# Nanobody variants against a DUF2170 family protein

The nanobody covers a mostly helical surface on a DUF2170 family protein from Alphaproteobacteria. One side of this surface carries lysines, the other carries acidic side chains, and leucines and other nonpolar residues lie among them. All structures and binding effects here are model predictions, so experiments might show something different.

Target sequence: MSARQIPWTLHELKEALERSASFAENEVHCALSETQPDVLEVQLRSAGEITLFLTVGETQILTTTVLWPRDLQDDPAAFEAMMLRNHKKLLPLCALSIDEVDGKEYYELFGAMSVRSTLNSVETELRTIANSALELAADVGPRAGVV

Starting nanobody sequence: EVQLVESGGGLVQAGGSLRLFCAASGFTRNNYVIAWLRQAPGKRREWVADIYSSGYINYADSVKDRFTISRDNAKNTVSLQMNSLKPEDTAIYFCARGSAYRYWMYDKSVEGLDYWGQGTQVTVSS

Predicted complex (target, then binder):
């Protein structure tokens, strides 16, 4: 199978994900963000209430999901250094970052892939980031059962 | 439900080889580590080797270059090939699985390993 030769648009990607046979019935829900028109919100039923945010740029598809507020993390500098030194080993297909929402810093997972990636690769990225977010929150997050 | 079953242990002469297997079922998790540990009679349990879900592999200095850990994703098994065996390798060998995040945080200690097999005996005679 060859890589896709034509860049995705956000609307094409939404339609492709909604019609994908690789997801079980009602597994995936996609919606364009009402507040950020170039953002696609994706939820996977198997990943609970995790929301994935996708954007499609000139060269890449960026996928992100929010973990937890930085101010709830014990010893943030140590945690950040540990993750930065080790996320190649610990986090498949994604990395840890910090983003600001309404003046407050949050940890997030993000992944970037070619805008010419196959649908199968995009689906794998979505599943991997969502499941990794759940696992990381359960294992090292500030509170048990929060996700 | 996660289950781990070891096999492949036995009696072998010094200089010989054995291959241990750890069959795993119920894995649904992206982030994990599978480790081999061993416990000789009257000794504390010691780490031997591990393999992360990412593919990273580590070995204890005492077994480096003699033991090889590998994973067969189709069979959901992890194996430990043990060559050039010595009497000091005599022990019960356990496979164990846990969160890679917690396992690393606890410096490869048993506290990061949530699931354990029953163990398989390896005896190396002189």
């Amino acid at each position: 199978m060859s890589a896709r030769q034509i860049p995705w648009t956000l609307h094409e990607l939404k339609e492709a994900l909604e019609r994908s046979a690789s997801f079980a019935e009602n597994e995936v829900h996609c919606a364009l963000s009402e507040t950020q028109p170039d953002v696609l919100e994706v939820q996977l039923r198997s990943a609970g209430e995790i929301t994935l945010f996708l954007t499609v740029g000139e060269t890449q598809i960026l996928t992100t999901t929010v973990l937890w507020p930085r101010d709830l993390q014990d010893d943030p500098a140590a945690f950040e250094a540990m993750m930065l030194r080790n996320h190649k080993k610990l986090l498949p297909l994604c990395a840890l970052s910090i983003d600001e929402v309404d003046g407050k810093e949050y940890y997030e997972l993000f992944g970037a892939m070619s805008v010419r990636s196959t649908l199968n690769s995009v689906e794998t990225e979505l599943r991997t980031i969502a499941n990794s977010a759940l696992e990381l929150a359960a294992d090292v997050g500030p509170r048990a059962g929060v996700v | 439900e996660v289950q781990l079953v070891e096999s492949g242990g036995g009696l072998v002469q010094a200089g010989g080889s054995l291959r241990l297997f750890c069959a795993a079922s119920g894995f649904t998790r992206n982030n994990y580590v599978i480790a081999w540990l061993r416990q000789a009679p009257g000794k504390r349990r010691e780490w031997v080797a591990d393999i992360y879900s990412s593919g990273y592999i580590n070995y204890a200095d005492s077994v480096k270059d003699r033991f090889t850990i590998s994973r067969d994703n189709a069979k959901n098994t992890v194996s430990l090939q043990m060559n050039s065996l010595k009497p000091e390798d005599t022990a019960i060998y356990f496979c164990a699985r846990g969160s890679a995040y917690r396992y690393w945080m606890y410096d490869k200690s048993v506290e990061g390993l949530d699931y354990w097999g029953q163990g398989t005996q390896v005896t190396v005679s002189s």

Numbering runs sequentially along each chain, without an antibody scheme. Each variant is compared with the baseline, the best design up to that point.

## Y101->H

Binder Y101, in CDR3, rests against target L90, L91, E135, L136 and D139. The predicted call on Y101->H is reduced binding, so tyrosine stays. The histidine cannot be placed reliably. Its smaller, more polar ring probably suits this leucine-rich patch less well.

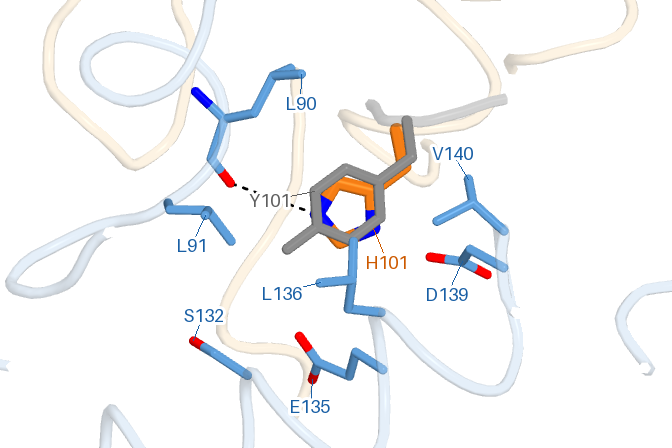
Y101->H near target L90, L91, E135, L136 and D139, with the old side chain gray, the new one orange and target residues blue. Throughout, dashed lines are the polar contacts of just the one model drawn; the text counts only contacts that most of the models share.

## N31->K

Binder N31, in CDR1, hydrogen-bonds to the backbone of target L90, while its own backbone bonds to target E135. Compared with the baseline, N31->K is predicted to reduce affinity sharply, and it is dropped. No dependable placement emerges for the lysine. A long, charged side chain may not fit where the loop lies so close to the target.

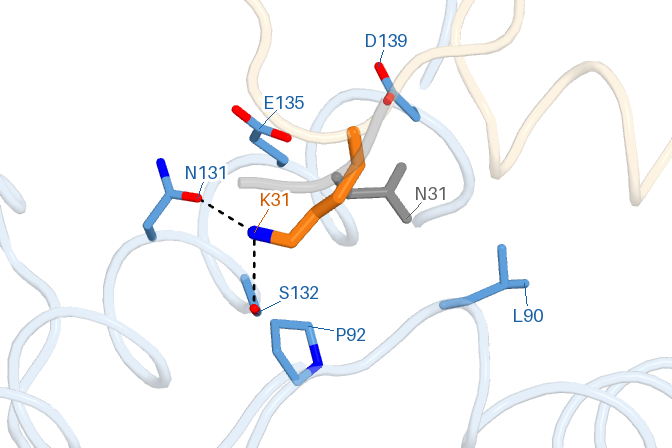
N31->K beside target L90, S132 and E135.

## R29->D

Binder R29, in CDR1, lies against target E135 and forms a salt bridge with target D139. With R29->D in place, predicted binding stays about level, and the baseline keeps arginine.

The aspartate only grazes E135. Meanwhile, binder N31 gives up its bond to the target L90 backbone and gains hydrogen bonds to target S132 and E135. This rearrangement may offset the lost salt bridge.

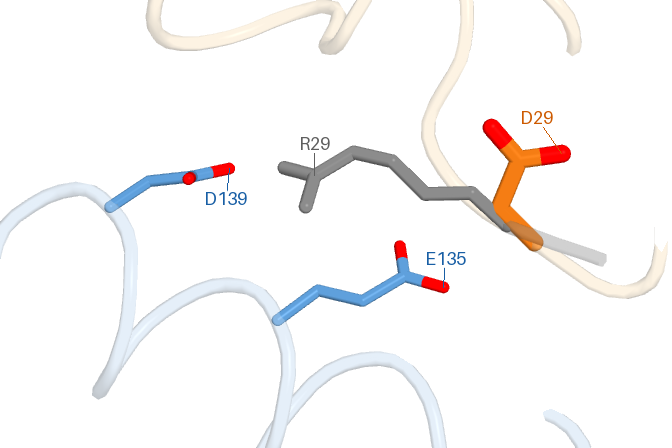
R29->D beside target E135 and D139.

## N58->D

Binder N58, in CDR2, has no lasting contact with the target. According to the structural model, N58->D increases binding, and the swap joins the baseline.

The aspartate forms a salt bridge with target K89, and pairing with this lysine is the likely source of the gain. Elsewhere, binder W104 reaches target L90, and binder N31 gains hydrogen bonds to target S132 and E135. Binder N30 and N31 lose their bonds to the target backbone at T128 and L90, respectively.

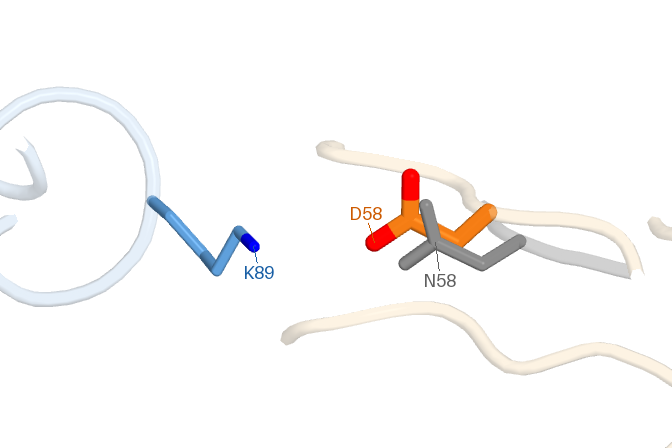
N58->D beside target K89.

## Y56->S

Binder Y56, in CDR2, leans on target K89. When it comes to Y56->S, modelled binding stays about where it was, and the swap is not kept. Serine still touches K89, which suggests that this contact does not need a ring. Binder K108 also comes near the like-charged K89, with no evident net cost.

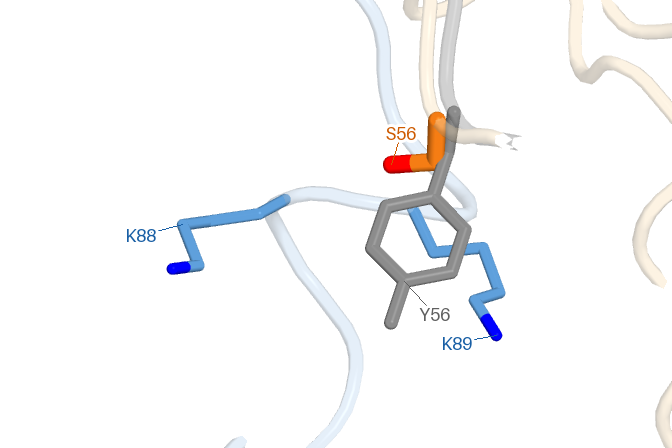
Y56->S beside target K88 and K89.

## R102->K

Binder R102, in CDR3, sits against target D139. The predicted call on R102->K is essentially no change in binding, so arginine remains. Lysine keeps the D139 contact, and binder M105 picks up one with target V140. Either long, positive side chain seems to suit this acidic spot.

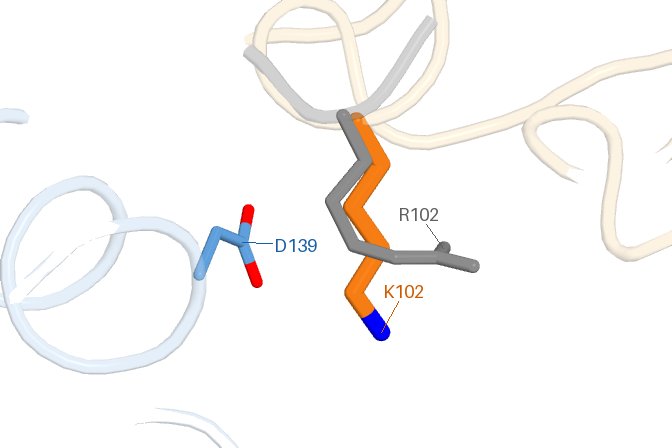
R102->K beside target D139.

## N31->K with D58 present

In the current baseline, binder N31 hydrogen-bonds to target S132 and E135, and its backbone also bonds to E135. Against this baseline, N31->K is predicted to reduce affinity greatly, and asparagine stays. The lysine again has no reliable placement. Although E135 offers an opposite charge nearby, there may be too little room to use it.

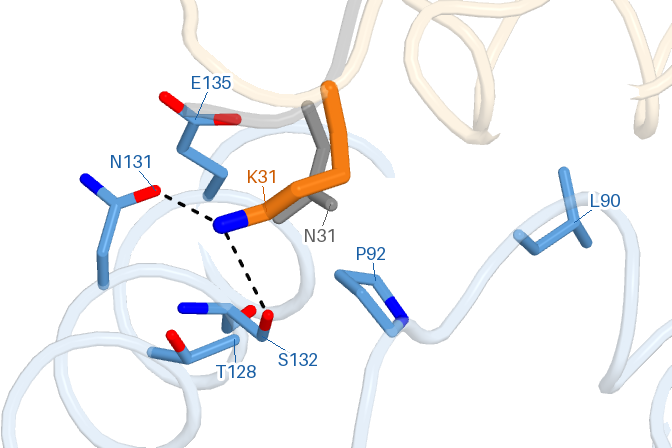
N31->K in the D58 design, near target L90, T128, S132 and E135.

## N31->R

This swap replaces the same binder asparagine, with its hydrogen bonds to target S132 and E135. With N31->R in place, computed binding falls steeply, and the variant is set aside. The arginine's position is uncertain. Together with the lysine variants, the result suggests that long, positive side chains fit poorly here, though it does not separate size from charge.

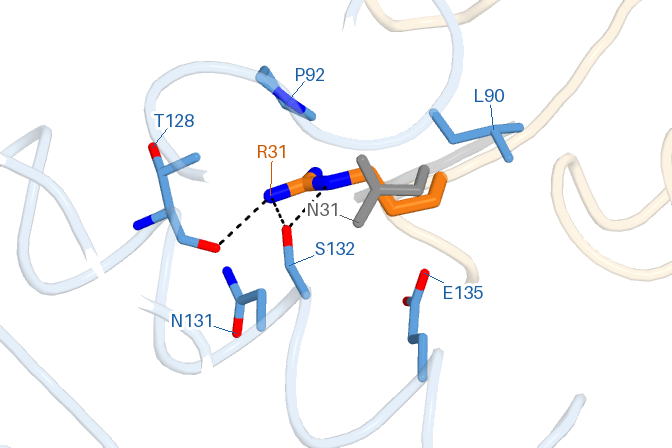
N31->R near target L90, T128, S132 and E135.

## Y52->N

Binder Y52, in CDR2, lies across target K89 and L90. According to the structural model, Y52->N increases binding, so it is carried forward alongside N58->D.

The asparagine hydrogen-bonds to the backbone of K89. In CDR3, binder R102 gains a salt bridge with target D139, and binder M105 meets target F79 and V140. Binder N31 loses its side-chain bonds to target S132 and E135, and binder S54 eases away from K89. A short amide plausibly matches the exposed target backbone better than a bulky ring, and it may let CDR3 settle closer.

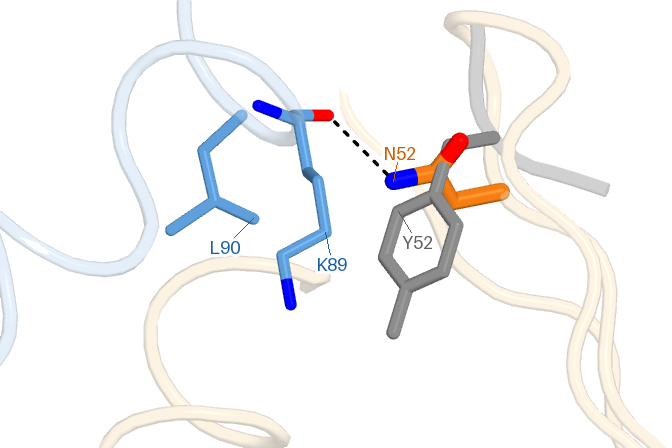
Y52->N beside target K89 and L90.

## S54->T

Binder S54, in CDR2, now only brushes target K89. As for S54->T, predicted binding stays roughly where it was, and serine is retained. Threonine hydrogen-bonds to the K89 backbone and nestles against target K89 and P92. The contacts do not explain why this closer fit brings no gain.

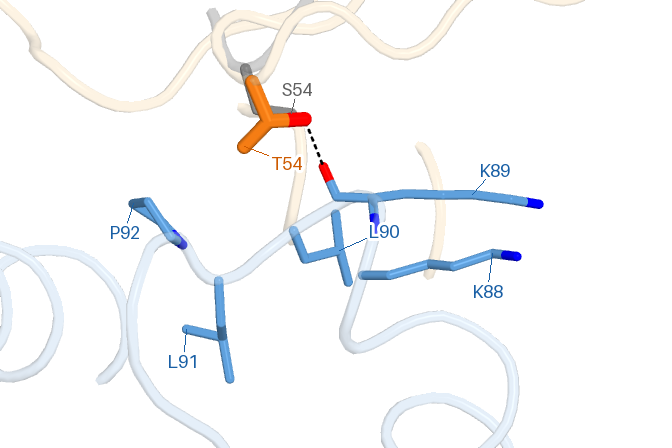
S54->T beside the target stretch from K88 to P92.

## Y101->F

Binder Y101 still touches target L90, L91, E135, L136 and D139. For Y101->F, the predicted call is no real effect on binding, and the baseline is unchanged. Phenylalanine touches the same residues, so the hydroxyl appears dispensable. Read alongside the histidine variant, this points to the large, mostly nonpolar ring as the useful part.

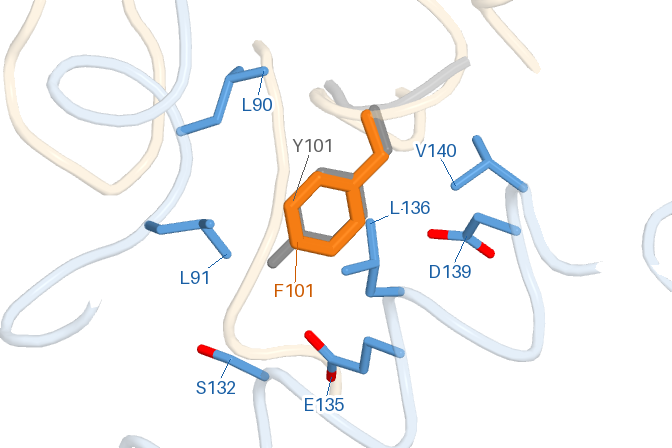
Y101->F among target L90, L91, E135, L136 and D139.

## R29->H

Binder R29 now rests on target E135 and forms salt bridges with E135 and D139. Relative to the baseline, R29->H is predicted to reduce affinity severely, so arginine stays.

The histidine cannot be positioned with confidence. Lost salt bridges alone are a doubtful explanation, because aspartate is tolerated here in the starting design. The ring may fit badly, or this baseline may depend more on the arginine, and the contacts do not settle which.

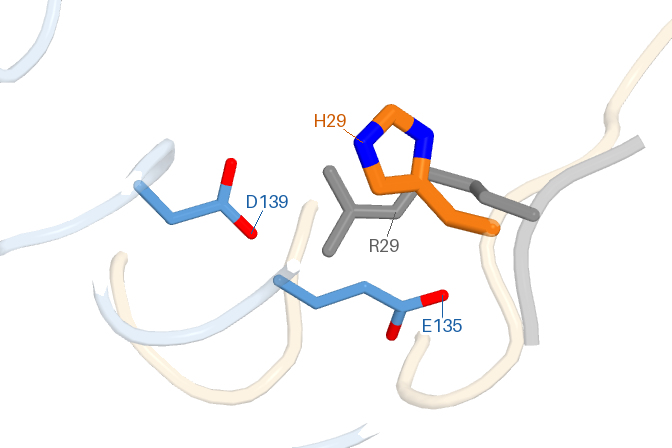
R29->H beside target E135 and D139.

## S99->H

Binder S99, in CDR3, sits against target D139 and hydrogen-bonds to it. With S99->H in place, expected binding falls sharply, and the swap is dropped. The model gives no trustworthy placement for the histidine. A small hydroxyl can approach a carboxylate closely, whereas a ring probably crowds it.

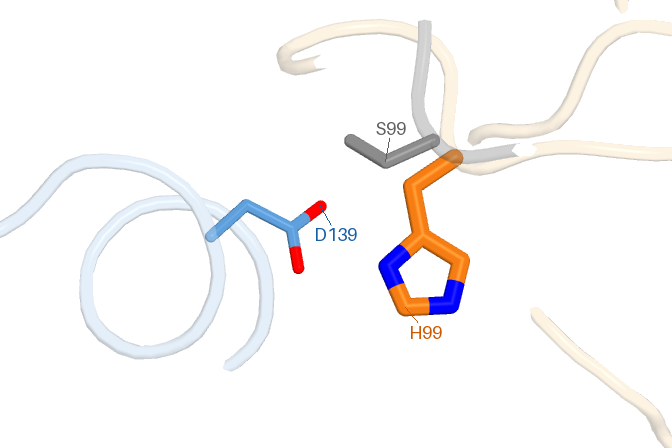
S99->H beside target D139.

## W104->Y

Binder W104, in CDR3, presses against target N86, K89 and L90. According to the structural model, W104->Y increases binding, and it enters the baseline with N58->D and Y52->N. Tyrosine keeps those contacts and also reaches target M82. The narrower ring may sit more comfortably along this helix.

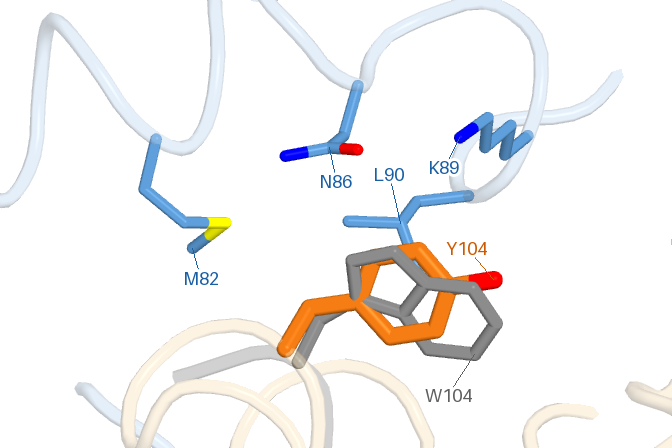
W104->Y beside target M82, N86, K89 and L90.

## N52->Y

Binder N52 hydrogen-bonds to the backbone of target K89, and this swap restores the starting tyrosine. When it comes to N52->Y, predicted binding gets much worse, so asparagine stays.

The tyrosine lies on target K89 and L90 without the backbone bond, and binder M105 loses touch with target F79. Other contacts appear: binder N31 bonds to the target L90 backbone, binder S54 touches target K89, and binder Y104 bonds to target N86. These apparently do not compensate, which supports the inference that a short polar residue suits position 52.

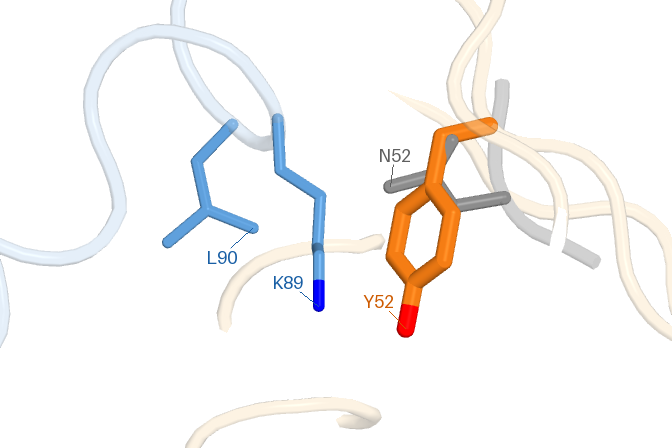
N52->Y beside target K89 and L90.

## Y52->N/N58->D/W104->Y

The best design overall carries Y52->N/N58->D/W104->Y and is predicted to bind far better than the start. Its interface is modelled with moderate confidence. The salt bridge from binder D58 to target K89 does not appear in this final structure, so that pairing is uncertain.

Final nanobody sequence: EVQLVESGGGLVQAGGSLRLFCAASGFTRNNYVIAWLRQAPGKRREWVADINSSGYIDYADSVKDRFTISRDNAKNTVSLQMNSLKPEDTAIYFCARGSAYRYYMYDKSVEGLDYWGQGTQVTVSS

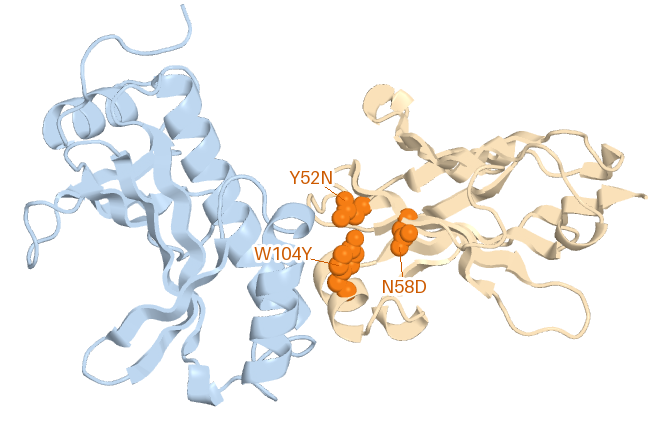
The whole final complex, with the target pale blue, the binder pale orange and the side chains from Y52->N/N58->D/W104->Y as orange spheres.

## What this target wants from a binder

Around target K89, the predictions favor an asparagine at binder position 52 to bond with the backbone, and an aspartate at 58 to complement the charge. Neighbouring binder positions are more forgiving: serine or threonine serves at 54, and tyrosine or serine at 56.

On the nonpolar surface, they favor aromatic rings of moderate size. Tyrosine or phenylalanine at binder 101 covers target L90, L91 and L136, and tyrosine is preferred to tryptophan at binder 104. Binder M105 adds contact with target F79 and M82, though no variant tests it.

Along target E135 and D139, they favor small polar residues at binder 31 and 99, and accept arginine or lysine at 102. Arginine is the best-supported choice at 29, although its charge is not essential in the starting design.

The binder substitutions predicted to cost the most are lysine or arginine at 31, histidine at 29 or 99, and a return to tyrosine at 52. Histidine at 101 carries a smaller predicted penalty and is also best avoided.